Mutating a minibinder against a Coptis chinensis cullin domain protein

The target was the Cullin N-terminal domain-containing protein from Coptis chinensis, possibly a single domain of it.

Target sequence: MKLEPLKNVGLLCFHDLVYEKVKVSVKDVVICLINREREGELIDRALLKDVSDVFVEMGMGGMYCYENDFEAALLDDTSTYYCIKGNKWIEEDSCELYMLKVEECLRLEKDRVLSYLHSSSEQKVLERVQQQLYVKLQTRQCLENERSQLENEHSRLLFSSLRID

Starting binder sequence: DEEEEEAEEEMEEIIDAFFKKLLKILELFLQDYDKKRDDEDRDDGDDEEDQGKDDPVVEPVKLYNKREEIKRKIRRYIREKR

The predicted pose of the binder on its target:
């Protein structure tokens, strides 16, 4: 008997009897651990790789389980995490320091995908990080330009009024 | 059939590997939950009873019990296909 049909039967049984009952809890734990690593804590990356691979294997040749049961929530969490971080950093840091932090985040998130996530997640994760962090920089630059134009207009008006005949 | 017995053993090893991975990560959650609770409330009353409000992550023993159930179902399926 070929191993592949038996492997599919075993994976289907595991999927129905175990995976479907615990997948939400497992996803929540993994995402929590990822956020702890983002904050500088050490985690067991090999374990995270093993669990990420389980999400992939449950798709039995497709990516459905990984994408729907894990990746979608990971991407939403990534957006939320960096929305909060970007709000803090844009208020605390110079534009230059903010950009250095953005570049470091992108490097660390790429390393994270390479270490324990499926490679199809790389572009998706980086896009979420960029969307959250670059929007705040663009907003800051727009507000700074408006202020500079108002200051120039105020200086022009003040100068004009000082020329009283 | 010896070929079928070898295939069953390989499948059981794959299932066992998946159980180990999931059990290990769920046990990390339990360990962190217990540690956080102890740090926050040292003088908390011990008479709270856990009456089915458990976090679904809380019971690794239930996952372990599923391991043997899955193996039995695979063996039954193989016999029925014959």

All structures and binding outcomes here are computed predictions, with no measured affinities behind them.

The first variant changed binder Glu3 to Leu, Lys24 to Leu, Lys66 to Met and Tyr77 to Leu. Predicted binding was essentially unaffected, so the starting binder remained the working design. Leu24 still lay against target Leu47 but could not keep the salt bridge to Asp44, and Met66 let go of target Val18. Leu77 moved from target Val9 to Cys13, while position 3 made no steady contact either way.

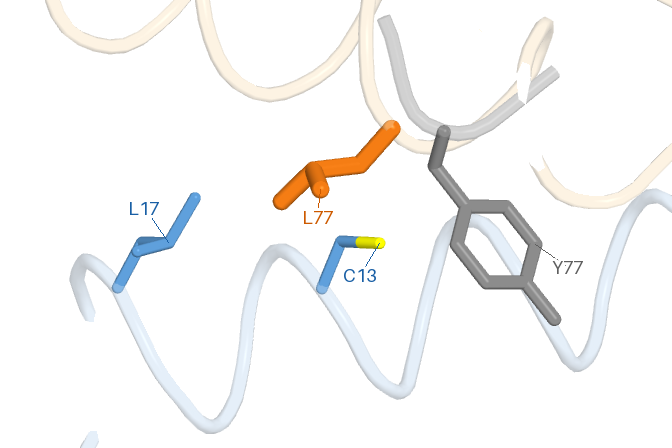
Tyr77 to Leu near target Cys13 and Leu17, with the old binder laid onto the new pose and the old side chain gray, the new one orange and target residues blue. Throughout, dashed lines are the polar contacts of just the one model drawn; the description keeps to bonds found in a majority of the models.

Changing Ile15 to Tyr and Ile78 to Leu hurt predicted binding badly. Ile15 had rested on target Gly10 and Phe14, and Ile78 on Leu6, but the variant could not be placed reliably. Tyrosine may have been too large for the space beside Phe14.

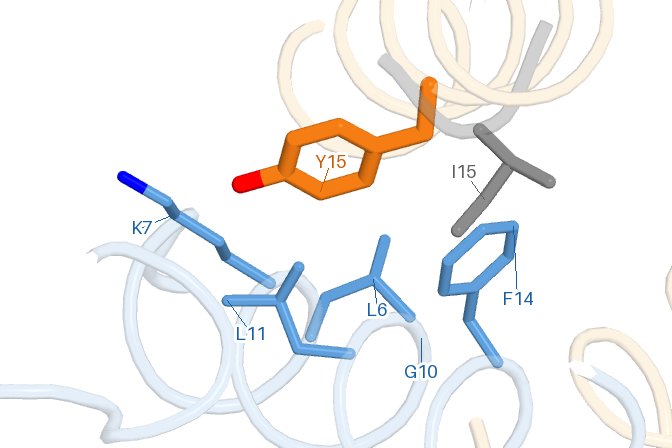
Ile15 to Tyr, laid onto the earlier design's pose, with target Leu6, Lys7, Gly10, Leu11 and Phe14.

Predicted affinity after Glu8 to Leu, Ile25 to Val, Asp32 to Thr and Lys73 to Phe stood below that of the working design. The shorter Val25 kept target Val29, Leu47 and Val51 but no longer reached Val30 or Leu33. Thr32 touched target Arg36 without the former salt bridge, Phe73 traded target Leu17 for Cys13, and position 8 still only grazed Leu6. A less well filled hydrophobic patch and a lost charge pair were both plausible costs.

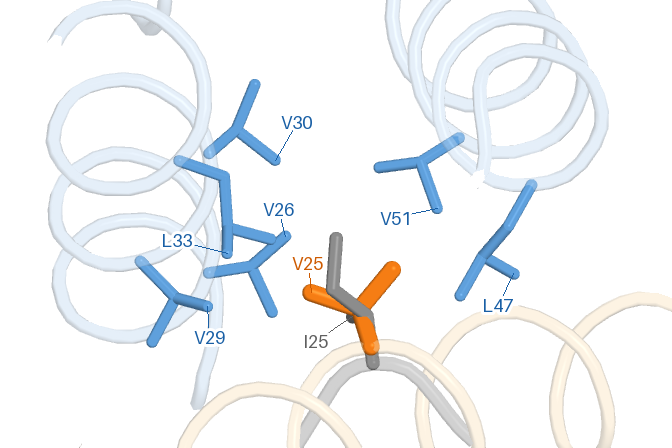
Ile25 to Val with target Val26, Val29, Val30, Leu33, Leu47 and Val51.

With Met11 to Arg, Phe18 to Gln, Pro56 to Ser and Ile70 to Val, predicted binding deteriorated, and the binding mode was uncertain. Met11 had covered target Leu6, Lys7 and Gly10, while Phe18 had sat among target Leu11, Phe14, Val54, Glu57 and Met58. Charged or polar replacements probably suited these largely nonpolar sites poorly. Shortening Ile70, which met target Cys13, Phe14, Leu17 and Val18, may have contributed, whereas Pro56 had hardly been involved.

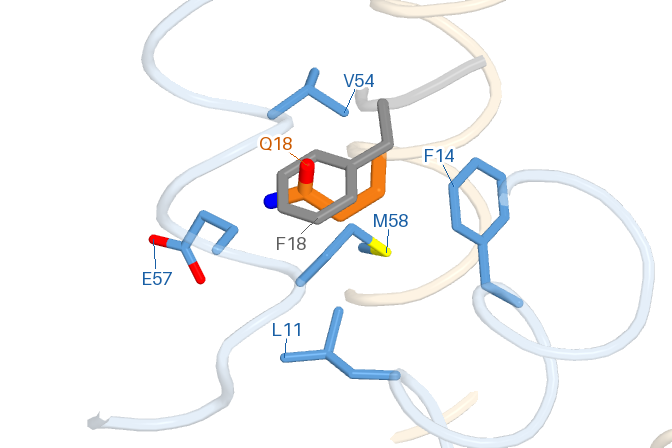
Phe18 to Gln with target Leu11, Phe14, Val54, Glu57 and Met58.

Next came Glu10 to Thr, Leu22 to Lys, Ile25 to Phe and Phe29 to Ala. Modelled binding was diminished, with no dependable placement on the target. Lys22 put a charge where leucine had met target Phe14 and Val26, and Phe25 may have crowded the patch that isoleucine occupied. The target contacts of Glu10 with Leu3 and Phe29 with Val29 were also at stake, so the cause was unresolved.

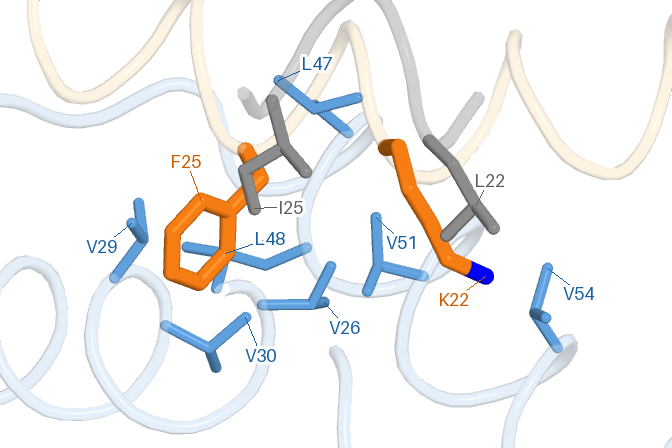
Ile25 to Phe and Leu22 to Lys, laid onto the earlier design's pose, with target Val26, Val29, Val30, Leu47, Leu48, Val51 and Val54.

Combining Glu4 to Phe, Phe18 to Tyr, Glu80 to Ala and Lys81 to Asn helped predicted binding, and this variant became the working design. Tyr18 kept the neighbors of the old ring while bringing a hydroxyl to a site that included target Glu57. Phe4 offered target Met1 a more hydrophobic partner. Ala80 made no steady contact, and Asn81 only brushed target Met1 and Val9. Elsewhere, binder Ile74 and Tyr77 picked up target Cys13, and the Lys24 salt bridge disappeared. No single mutation could take the credit.

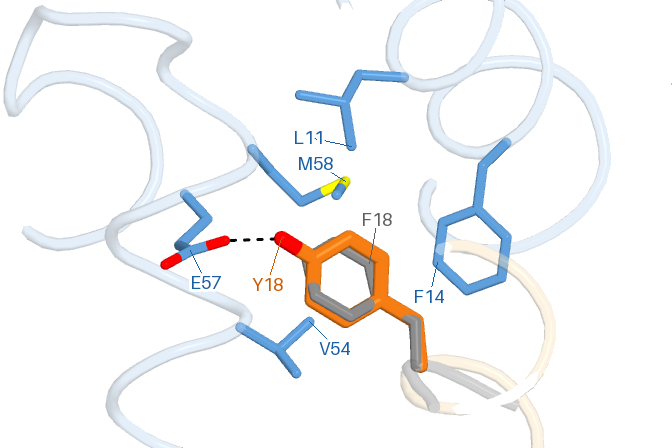
Phe18 to Tyr with target Leu11, Phe14, Val54, Glu57 and Met58.

Computed affinity after Ile15 to Met, Ile25 to Leu, Leu28 to Arg and Arg82 to Gln fell below that of the working design. Met15 loosened its hold on target Phe14, which may have mattered. Leu25 kept the same partners as isoleucine, and positions 28 and 82 stayed marginal, with Arg28 forming no salt bridge to nearby target Asp44.

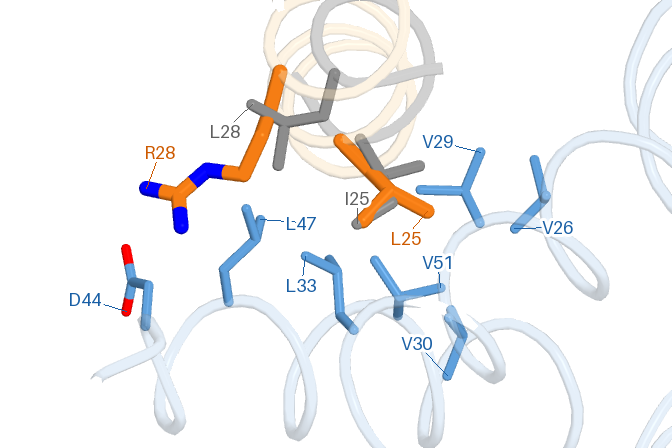
Ile25 to Leu and Leu28 to Arg with target Val26, Val29, Val30, Leu33, Asp44, Leu47 and Val51.

For Ile15 to Val, Leu26 to Val, Lys73 to Trp and Ile78 to Ser, predicted binding deteriorated sharply, and no trustworthy complex emerged. Smaller side chains replaced Ile15 at target Phe14, Leu26 at target Val22, Ser25 and Val26, and Ile78 at target Leu6. That probably stripped hydrophobic contact from several places at once, though the bulk of Trp73 near target Leu17 could also have interfered.

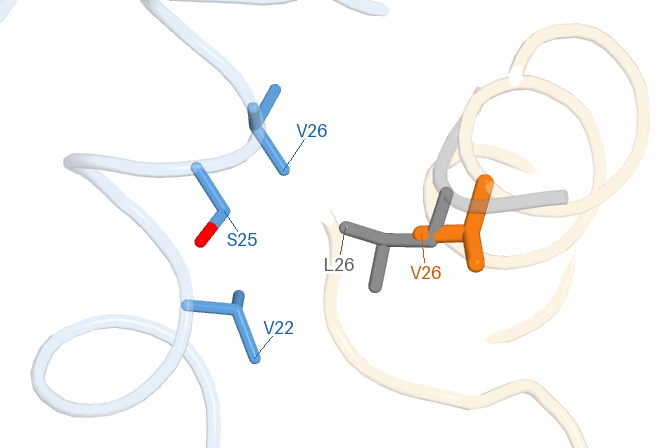
Leu26 to Val with target Val22, Ser25 and Val26.

Another variant paired Phe19 to Tyr with Arg82 to Ser. Predicted binding was diminished. Tyr19 still met target Phe14 and Val18, but these nonpolar partners offered its hydroxyl nothing, a possible penalty. Ser82 lost a faint contact with target Met1, and binder Ile25 and Leu63 slipped off target Val30 and Val18, respectively.

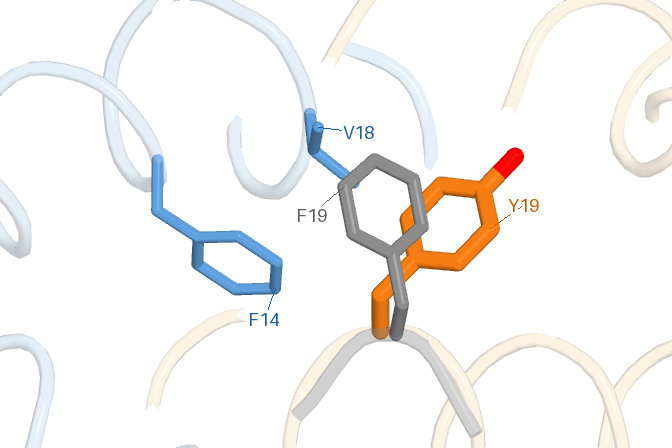
Phe19 to Tyr with target Phe14 and Val18.

The Glu59 to Pro and Ile78 to Phe pair was about neutral for predicted binding and was not kept. Phe78 took over the contact with target Leu6, and neighboring binder Ile74 gained target Phe14. Position 59 had no steady partner before or after. The site at 78 seemed able to accommodate an aromatic ring.

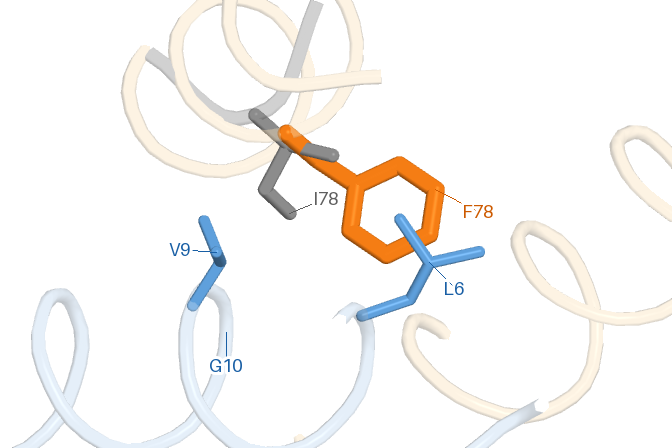
Ile78 to Phe with target Leu6, Val9 and Gly10.

Predicted affinity after Glu3 to Leu and Glu59 to Phe stood far below that of the working design, and the pose became unreliable. Neither glutamate had held the target steadily, so the contacts did not explain the drop. Leu3 had appeared in an earlier neutral variant, which cast some suspicion on Phe59.

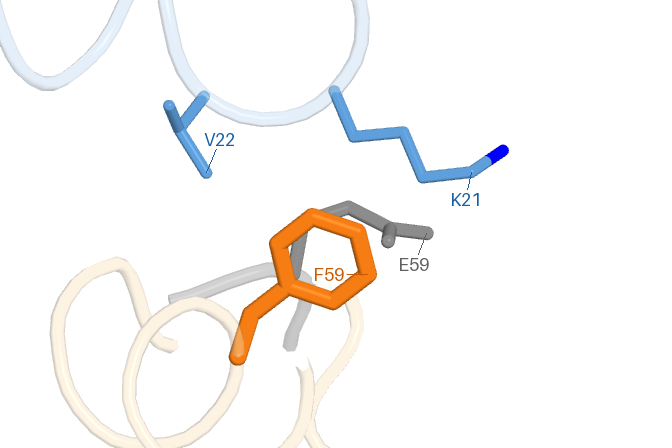
Glu59 to Phe with target Lys21 and Val22.

With Lys24 to Phe, Leu28 to Glu, Pro56 to Thr and Glu59 to Tyr, modelled binding deteriorated severely. Phe24 stayed on target Leu47, but Glu28 exchanged light hydrophobic contacts for a glancing one with target Arg36. In the binder's loop, Thr56 lost the backbone hydrogen bond that Pro56 had made to target Ser25. Tyr59 gained target Lys21 and Val22, perhaps at the price of disturbing that loop.

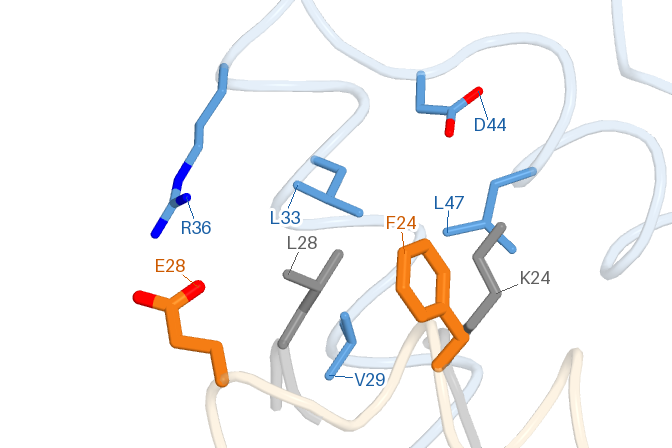
Lys24 to Phe and Leu28 to Glu with target Val29, Leu33, Arg36, Asp44 and Leu47.

Phe4 to Leu and Arg82 to Lys were then examined together. Predicted binding was reduced. Leu4 lost the ring's contact with target Met1, and Lys82 lost the arginine's slight one. Binder Ile14, Ile25 and Leu63 also shed contacts, suggesting that these chemically conservative mutations loosened more than their immediate surroundings.

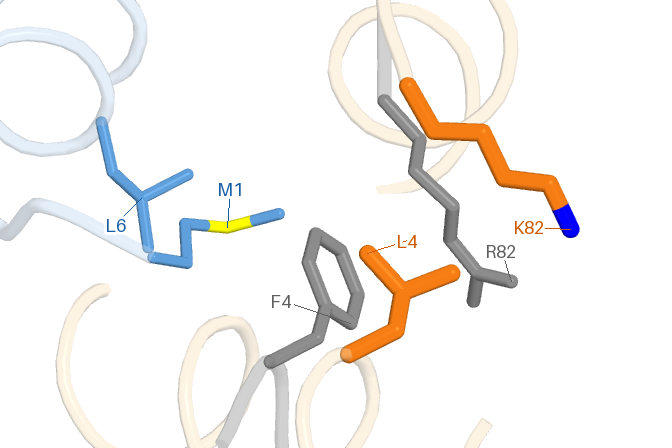
Phe4 to Leu and Arg82 to Lys with target Met1 and Leu6.

Changing Phe4 to Tyr, Glu8 to Ile, Phe29 to Trp and Lys73 to Glu hurt predicted binding. Tyr4 kept target Met1, Ile8 made firmer contact with target Leu6, and the larger Trp29 found nothing beyond target Val29. Glu73 largely withdrew from target Leu17, possibly because glutamate has less aliphatic length than lysine to lay against it.

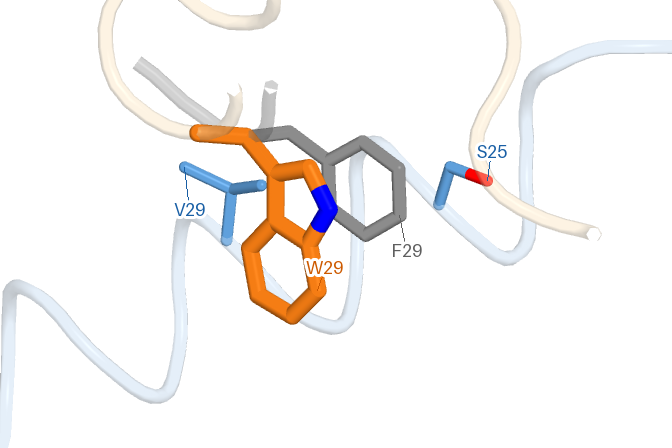
Phe29 to Trp with target Ser25 and Val29.

Predicted affinity after Met11 to Leu and Phe29 to Ser rose above that of the working design, and both mutations were carried forward. Met11 had by then been touching only target Gly10, whereas Leu11 reached Lys7 as well, and binder Ile74 gained target Phe14. A branched hydrophobic side chain may have fitted well over the shallow surface that glycine leaves on a helix. Ser29 still touched target Val29, so a ring seemed dispensable there.

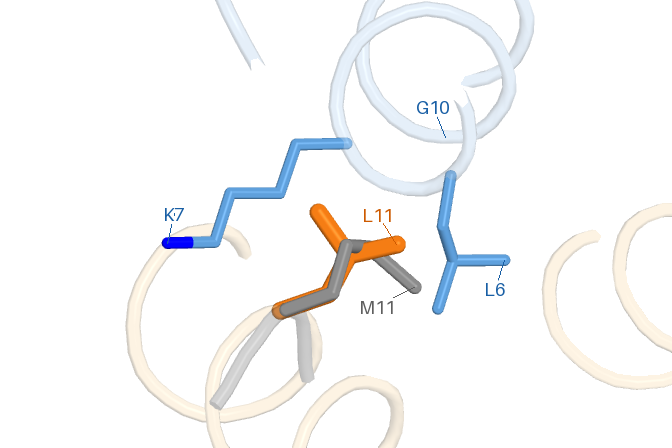
Met11 to Leu with target Leu6, Lys7 and Gly10.

With Val58 to Ala and Ile78 to Phe, predicted binding improved, making this the working design. Phe78 again lay on target Leu6, and position 58 had no steady contact in either form. Binder Glu59 gained a hydrogen bond to target Ser25, and Ile74 gained target Gly10. Since Phe78 had been in a neutral variant alongside Pro59, the benefit may have depended on Ala58, on keeping Glu59 or on the intervening mutations.

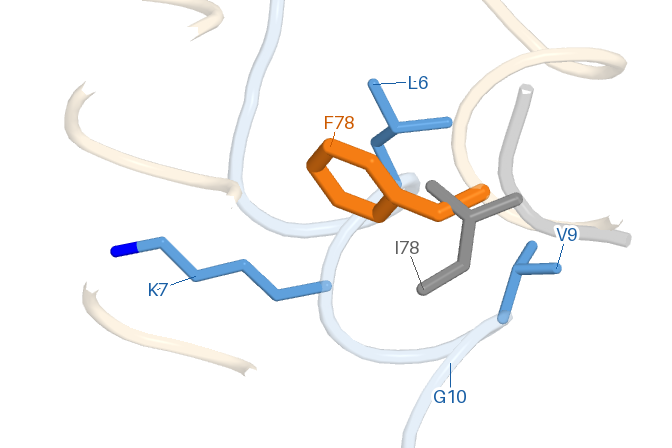
Ile78 to Phe with target Leu6, Lys7, Val9 and Gly10.

A further variant carried Tyr18 to Asn, Asp32 to Trp, Ile74 to Phe and Phe78 to Tyr. Predicted binding was greatly diminished. Tyr18 had been hydrogen bonding to target Glu57 and lying against Phe14, Val54 and Met58, but the small Asn18 kept only Phe14. Trp32 touched target Cys32 and Arg36 without the salt bridge. Phe74 shifted from target Phe14 toward Leu6 and Val9, while Tyr78 stayed on Leu6. The vacated space at 18 and the missing charge pair were likely costs.

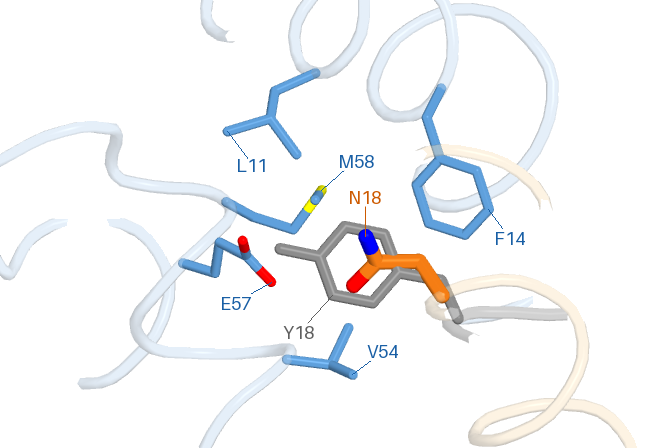
Tyr18 to Asn with target Leu11, Phe14, Val54, Glu57 and Met58.

The Asp32 to Ala and Lys66 to Met pair hurt predicted binding badly. Ala32 lost the salt bridge to target Arg36 and made no steady contact. Met66 gained target Val18 and Lys21, but binder Leu26 lost target Val22, and Ile74 lost Gly10 and Phe14. Met66 had been tolerated in the first variant, so the salt bridge was the likelier cause, although it was never tested alone.

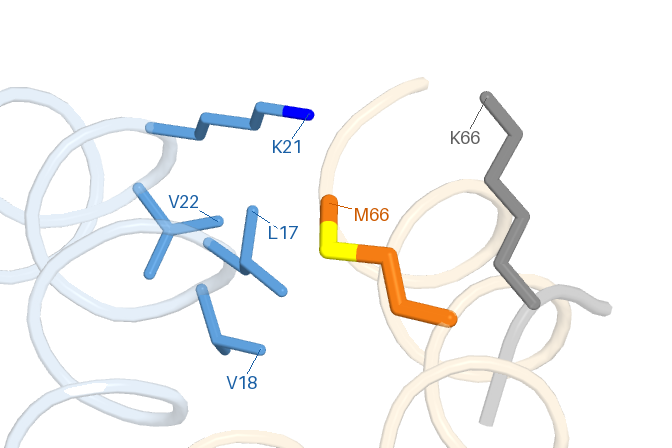
Lys66 to Met with target Leu17, Val18, Lys21 and Val22.

The best design overall combined Glu4 to Phe, Met11 to Leu, Phe18 to Tyr, Phe29 to Ser, Val58 to Ala, Ile78 to Phe, Glu80 to Ala and Lys81 to Asn. It was predicted to bind far better than the starting binder, with a confidently modelled interface.

Final binder sequence: DEEFEEAEEELEEIIDAYFKKLLKILELSLQDYDKKRDDEDRDDGDDEEDQGKDDPVAEPVKLYNKREEIKRKIRRYFRANR

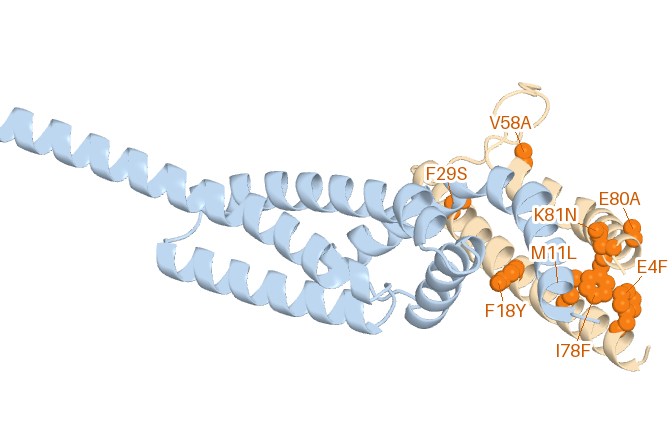
The final complex, with the target pale blue, the binder pale orange and side chains that differ from the start as orange spheres.

For this target, the predictions favored two binder helices presenting hydrophobic side chains to a mostly nonpolar helical surface. Binder Ile15, Phe19, Leu22 and Ile74 gathered around target Phe14, and Leu63, Ile70 and Lys73 covered target Leu17 and Val18. Position 18 favored an aromatic ring, with tyrosine able to hydrogen bond to target Glu57. Ile25 filled the patch formed by target Val26, Val29, Val30, Leu47 and Val51, with Leu26 alongside. At the other end, the favored residues were Leu11 over target Gly10, and Phe4 and Phe78 against target Leu6. Polar support came from binder Asp32, Glu10 and Glu59, paired respectively with target Arg36, Lys7 and Ser25.

The predictions disfavored variants with charged or small polar residues at 11, 18 or 22, a hydroxyl on the ring at 19, an aromatic at 59, or any tested replacement of Ile15, Ile25, Asp32 or Lys73. Because mutations always came in groups, these preferences remained inferences about individual positions.